Side-chain swaps in a minibinder for a DUF4232 protein

The target is a DUF4232 domain-containing protein from Embleya.

Target sequence: MTTPNASARPVGCPESGLRITAEEPDAAMGLRATSLTMVNCGDTTRTVTGYPGIRVLDAEQAALDVEIEPGAASILTMENFQAEPRPVTLRPGERAISAVAWRNTVTDGAGAARNGRYLDVAPLPGQSRQQIAIPGGIDLGNTRRLGMGPWHTAG

Starting binder sequence: DLREFIKKLLKKGKYPKLSEKEFEKLMEEVEKEMKKVEFKSEKEKEDYIEDLVKILLIFIKYQ

The predicted pose of the binder on its target:
Amino acid sequence: MTTPNASARPVGCPESGLRITAEEPDAAMGLRATSLTMVNCGDTTRTVTGYPGIRVLDAEQAALDVEIEPGAASILTMENFQAEPRPVTLRPGERAISAVAWRNTVTDGAGAARNGRYLDVAPLPGQSRQQIAIPGGIDLGNTRRLGMGPWHTAG
Amino acid sequence: DLREFIKKLLKKGKYPKLSEKEFEKLMEEVEKEMKKVEFKSEKEKEDYIEDLVKILLIFIKYQ
């Protein structure tokens, strides 16, 4: 007799206990950004330090060839985006915040524009990813870069 | 005046309070980004700045 994994976790809570969601992107002309929220939906306290693990997926859920940059220096030319991550401790129900940014720039000779549909996000690189559909898509142009912030406490 | 417009935006919004250093960084980045855009009207410019500030604040506060 196989012992089923009991449904001890709330519905929609990953095995990690850390559920990630994204807001609809904000836009300012060709600049895009969205916030990522990670909630501890489990029953134990967890600590994370670092950046999310991110891939961008197309409509067929295949990974796009996109450079995922810690910080957003190449997107927002602000040298302070490379701030050192700090530990974030989340008790059950508490949240951490991160963000991603990109541009829809198309330059001649750099290839075809890319369009993503999902962010595939893990709490940290190497952990299981959660696929998040992004309303309106991820219009990367042909620059193939996406910047991200570290996790921080949600106030 | 751009500076005063942004001060009014920050006062009206639910944005975290910025230090003087953070505000000057915001101003610097807004000016850089505005150079990349031609505006057809004052309203288009103001809407763009409001959207841009929202995005920039996400990243400025985490330094």

All structures and binding effects described here are computed, and none is measured.

1. Q: The binder's last residue, Q63, only grazes the target's A83. Could you tell me whether Q63→N is likely to hurt the interaction?

A: No, predicted binding stays about the same, and the starting design stands. N63 rests on the target's N80, while the binder's F59 and Y62 reach the target's M78 and I97. Shortening a polar side chain at the chain's end probably matters little.

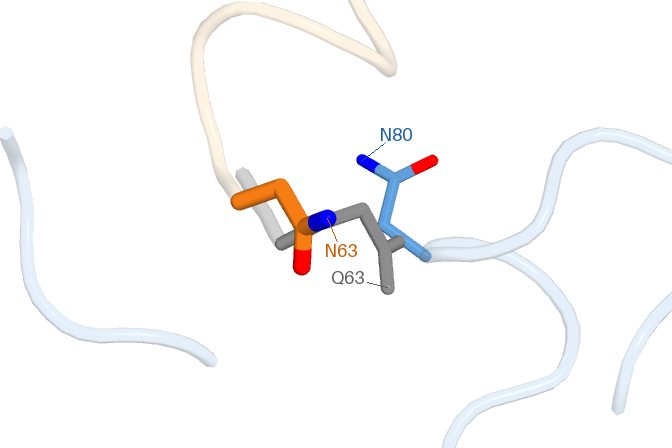
Q63→N near the target's N80, with the old binder laid onto the new pose, the old side chain gray, the new one orange and target residues blue. Here and below, any dashes link polar atoms that lie close in one sampled model; the description keeps to bonds found in a majority of the models.

2. Q: K36, in the binder's second helix, lies near the target's similarly charged R103. F59, in the third helix, packs against the target's A72, L76, F81, A99 and A101. Does K36→R + F59→L improve binding?

A: No, the prediction is a regression, and neither swap stays. R36 touches R103, still positive against positive. L59 contacts the target's L76, M78 and F81 but misses the alanines. Repulsion or a poorly filled hydrophobic patch could be responsible.

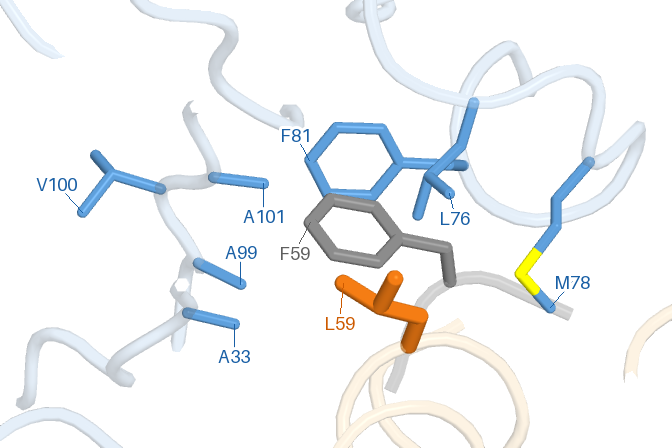
F59→L among the target's L76, M78, F81, A99 and A101.

3. Q: In the binder's second helix, E29 lies against the target's M78, and K35 makes no lasting contact. Is the E29→N + K35→A variant a weaker or stronger partner?

A: Stronger, the model suggests, making it the best design so far. N29 stays on M78, and A35 remains out of contact. The binder's E33, I55 and I58 pick up the target's L76, A28 and A33, respectively, though its K54 loses a salt bridge to the target's D26. A neutral side chain may suit the nonpolar methionine, but neither swap can be credited alone.

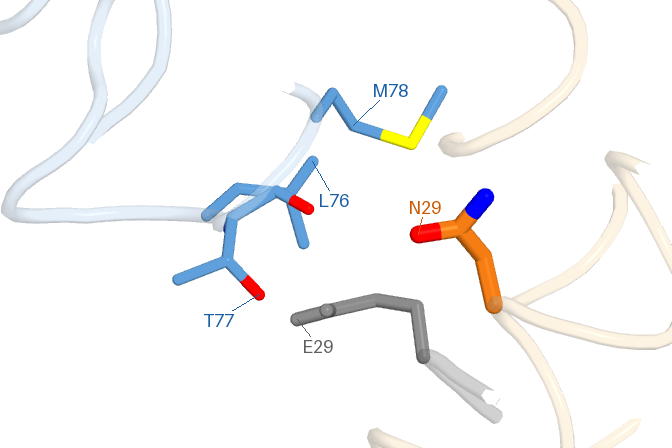
E29→N beside the target's L76, T77 and M78.

4. Q: E44, early in the binder's third helix, leans on the target's loop residue M29. Is E44→Y likely to hurt the interaction?

A: Yes, it is predicted to, and E44 stays. Y44 finds no stable contact, and the binder's I58 leaves the target's A33, although the K54 salt bridge returns. A rigid ring may follow the methionine less easily than a flexible chain does.

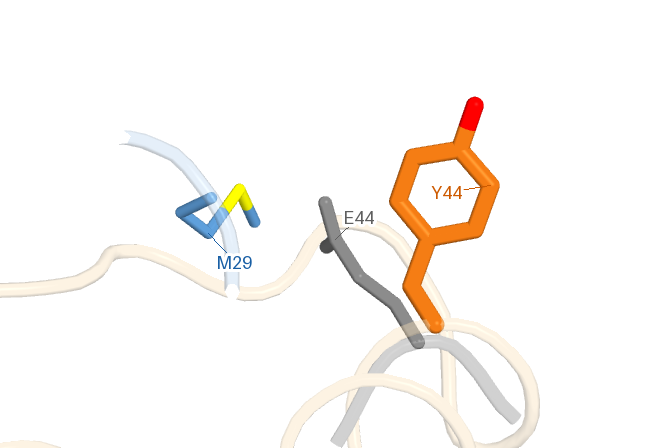
E44→Y near the target's M29.

5. Q: D51, midway along the binder's third helix, sits against A28 in a target strand. Does D51→W represent an improvement?

A: No, it is a large predicted regression and is dropped. The binder can no longer be placed reliably on the target. Tryptophan is probably too bulky where helix and strand come so close.

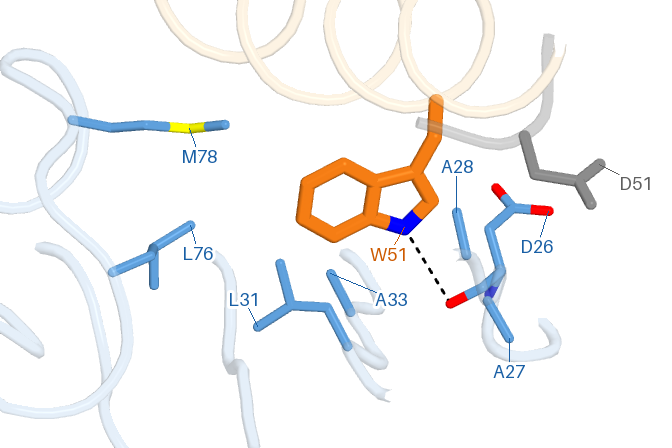
D51→W near the target's D26, A27, A28, L31 and A33.

6. Q: The binder's F59 now nestles among the target's A33, L76, M78, F81 and A101. Is the F59→W variant a weaker or stronger partner?

A: Weaker, by prediction, so F59 stays. W59 keeps L76 and A101 and reaches the target's A99 and V100, but gives up A33, M78 and F81. The larger ring seems to fit this hydrophobic patch less well.

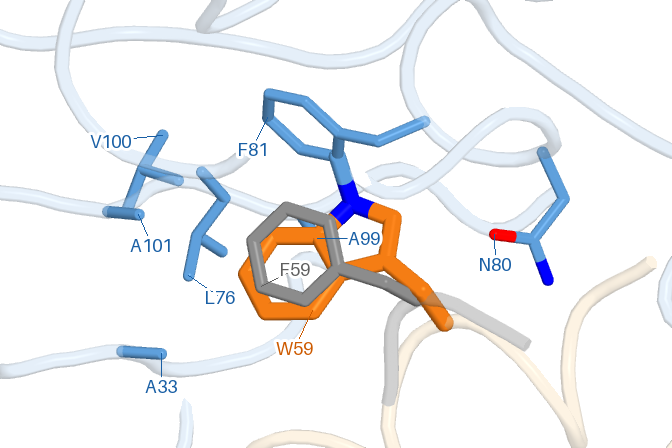
F59→W among the target's L76, F81, A99, V100 and A101.

7. Q: With the binder's E44 resting on the target's M29, would you expect E44→M to hurt the interaction?

A: No, computed binding is about level, and the best design so far is unchanged. M44 also rests on M29, while the binder's E33 and F59 slip off the target's L76 and A33. This contact apparently does not need a charge.

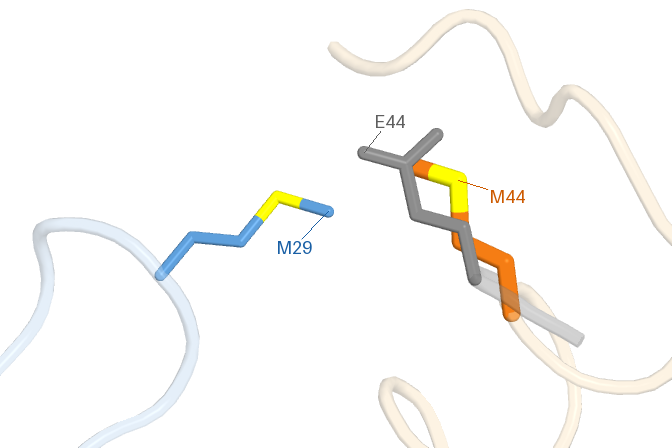
E44→M beside the target's M29.

8. Q: I55, in the binder's third helix, covers the target's D26, A27, A28, L31, R32 and A33. Does I55→K improve binding?

A: No, predicted binding is far worse, and the swap is discarded. No trustworthy binding arrangement emerges. Lysine would probably bury a charge against the largely nonpolar surface that isoleucine covers, a cost that nearby D26 seems unable to offset.

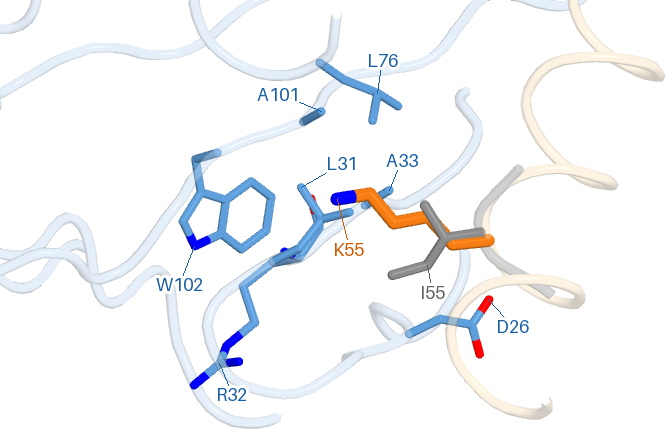
I55→K near the target's D26, L31, R32 and A33, with the variant laid onto the earlier design's pose.

9. Q: K32, in the binder's second helix, hydrogen-bonds to the backbone of the target's T77, and F59 fills the patch around the target's L76, M78 and F81. Is the K32→R + F59→K variant a weaker or stronger partner?

A: Far weaker in the model, so both swaps go. The binder's placement becomes uncertain. Arginine retains the charge at 32, whereas K59 brings a charge to a hydrophobic patch. That makes K59 the likelier cause, though it is not tested alone.

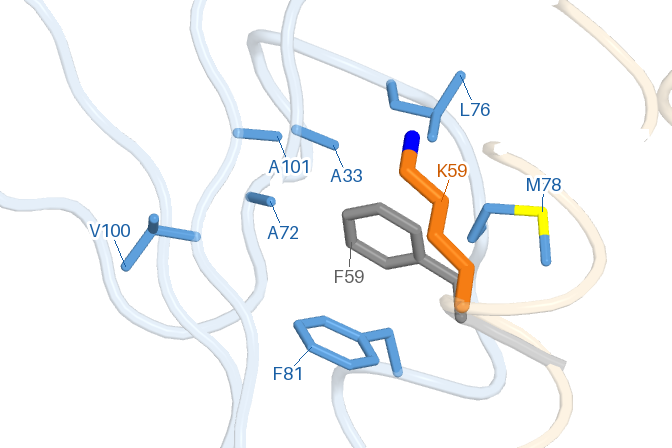
F59→K near the target's L76, M78, F81 and A101, with the variant laid onto the earlier design's pose.

10. Q: K25, in the binder's second helix, only brushes the target's N80. Could you say whether K25→E is likely to hurt the interaction?

A: No, it is predicted to help, and this becomes the best design so far. E25 packs against the target's M78 and E79 and hydrogen-bonds to the E79 backbone. The binder's L56 also reaches M78, and K54 regains its salt bridge. Glutamate can accept a backbone hydrogen bond, as lysine cannot, which may outweigh repulsion from E79.

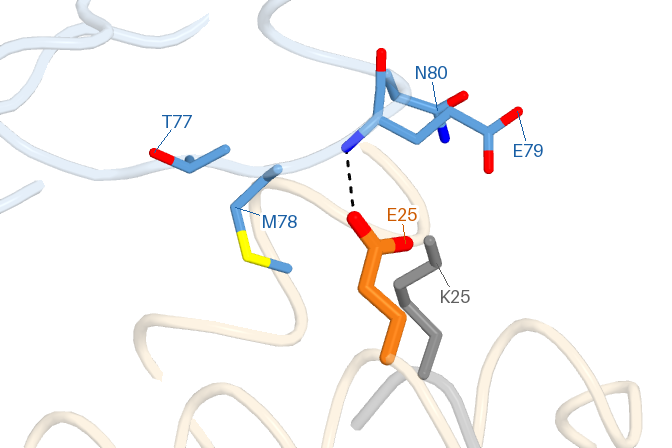
K25→E beside the target's T77, M78, E79 and N80.

11. Q: E33, in the binder's second helix, forms a salt bridge with the target's R103. Does E33→D represent an improvement?

A: No, the computed loss is large, and E33 stays. The model offers no dependable placement for this variant. Aspartate has the same charge but is one carbon shorter, so reach is probably what it lacks.

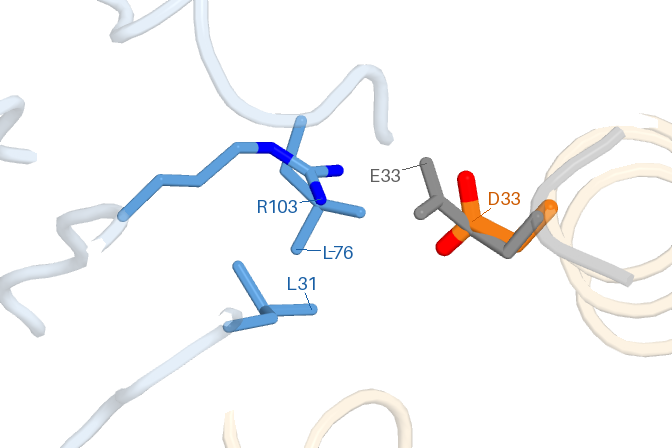
E33→D near the target's L31, L76 and R103.

12. Q: K21, in the binder's second helix, makes a salt bridge with the target's E79, and F59 touches the target's A33, L76, M78, F81 and A99. Is the K21→Y + F59→W variant a weaker or stronger partner?

A: Much weaker, according to the prediction, and it is set aside. Y21 loses the bridge and hardly meets the target's N80. W59 spreads toward the target's A72, A101, M148 and G149 but leaves A33 and F81. Tryptophan already fares worse alone, and losing the bridge may add to the cost.

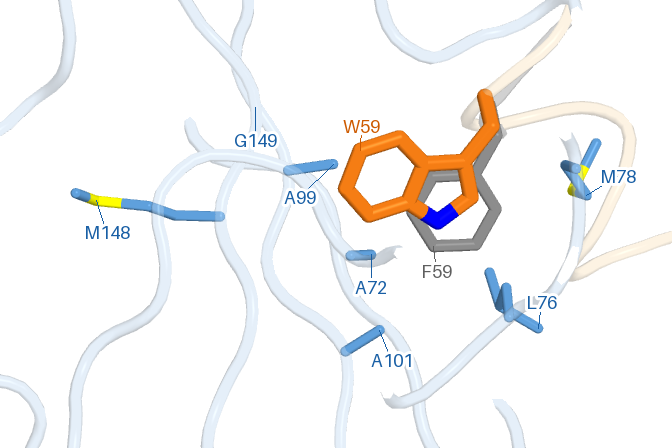
F59→W among the target's A72, L76, M78, A99, A101, M148 and G149.

13. Q: The binder's E44 still touches the target's M29. Is E44→Q likely to hurt the interaction?

A: No, the modelled interaction stays much the same, and E44 is retained. Q44 keeps the M29 contact. Glutamate, methionine and glutamine all serve here, suggesting that a flexible chain of this length matters more than its tip.

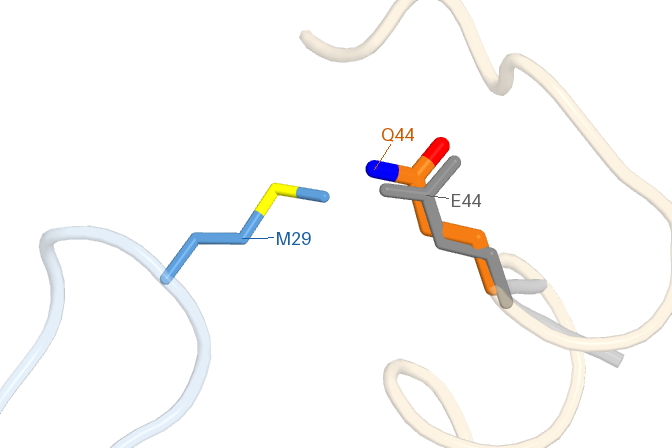
E44→Q beside the target's M29.

14. Q: The binder's E25 packs against the target's M78 and E79 and bonds to the E79 backbone, while its E33 pairs with the target's R103. Does E25→I + E33→I improve binding?

A: No, it is a severe predicted regression, and both glutamates stay. How the variant would sit on the target is unclear. Isoleucine's side chain can form neither the hydrogen bond nor the salt bridge, which probably explains the loss, though each swap's share is unknown.

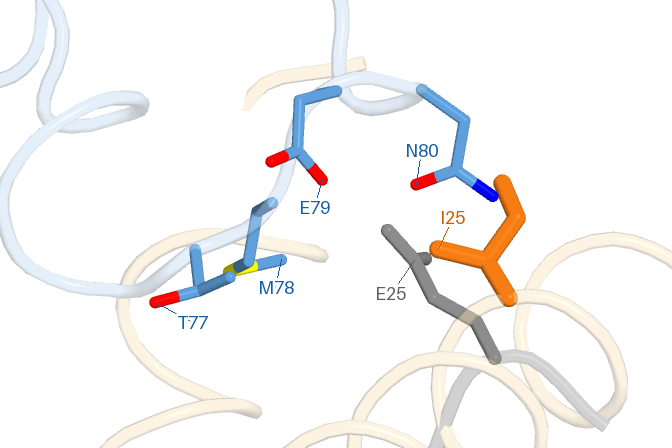
E25→I near the target's T77, M78, E79 and N80.

15. Q: L56, in the binder's third helix, lies against the target's L76 and M78. Is the L56→A variant a weaker or stronger partner?

A: Far weaker, as modelled, so L56 remains. A56 scarcely reaches M78, and the binder's F39 and F59 lose the target's M29 and A33. Alanine probably leaves a gap that loosens the surrounding packing.

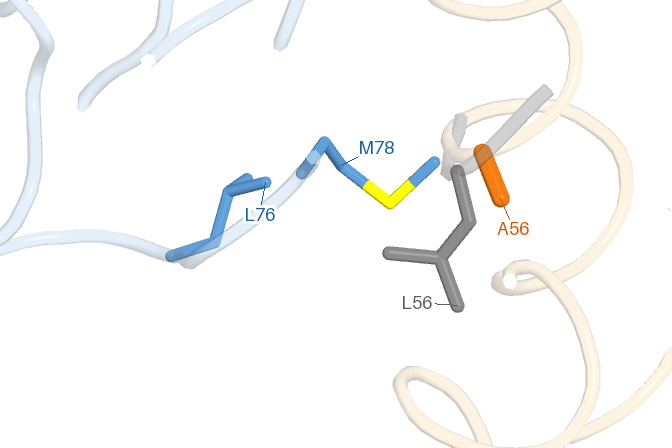
L56→A beside the target's L76 and M78.

16. Q: The binder's D51 meets the target's A28, and its L56 meets the target's L76 and M78. Would you expect D51→Y + L56→I to hurt the interaction?

A: Yes, badly in the prediction, and neither swap is kept. The binder shifts position. Y51 hydrogen-bonds to the backbone of the target's D26, L31 and A33, and I56 trades L76 for the target's F81, but the binder's E25 loses its M78 contact and backbone bond. A large ring at 51 may displace the binder despite its new bonds, though I56 could contribute.

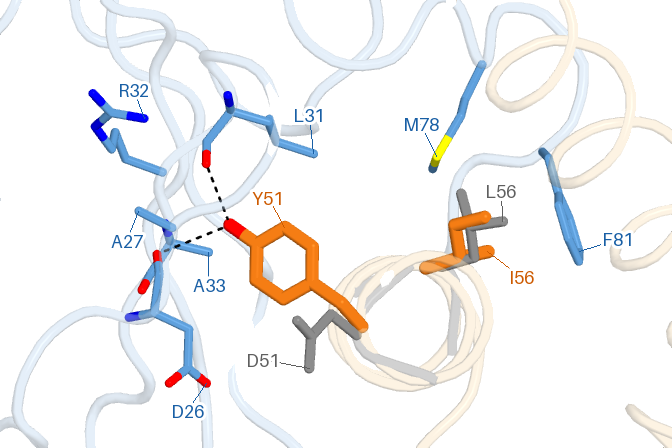
D51→Y + L56→I near the target's D26, L31, A33, M78 and F81, with the old binder laid onto the new pose.

17. Q: The binder's D51 sits against the target's A28. Does D51→N represent an improvement?

A: Yes, a predicted improvement, and the swap is carried forward. N51 stays on A28, and the binder's I58 adds the target's T34. The contacts change too little to explain the gain. Asparagine may help by keeping aspartate's size while removing a charge beside a nonpolar residue.

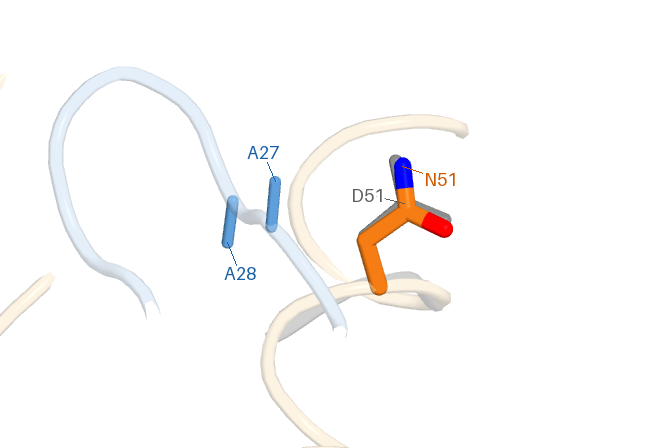
D51→N beside the target's A27 and A28.

The best design overall carries K25→E + E29→N + K35→A + D51→N. It is predicted to bind far better than the starting design, with a confidently modelled interface.

Final binder sequence: DLREFIKKLLKKGKYPKLSEKEFEELMENVEKEMAKVEFKSEKEKEDYIENLVKILLIFIKYQ

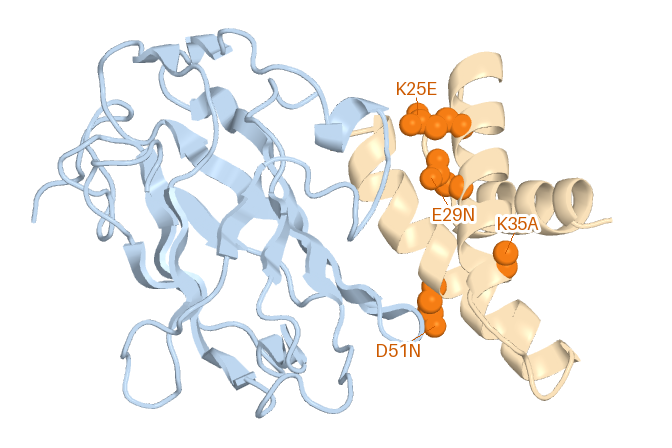
The whole final complex, with the target pale blue, the binder pale orange and the side chains that differ from the start as orange spheres.

For this target, the predictions favor a hydrophobic center on the binder's third helix: isoleucine at 55 over the target's A27, A28, L31 and A33, leucine at 56 against its M78, and phenylalanine at 59 by its L76, M78 and F81. Binder position 51 does best with a small, neutral side chain against the target's A28.

On the second helix, they favor glutamate at 33 to reach the target's R103 and glutamate at 25 to bond with its E79 backbone. Asparagine at 29 and alanine at 35 help as a pair. Binder position 44 accepts glutamate, glutamine or methionine, and 63 accepts glutamine or asparagine.

The predictions argue against large rings at 44 or 51, tryptophan at 59, shortening 33 or 56, and a charge at 55 or, probably, 59.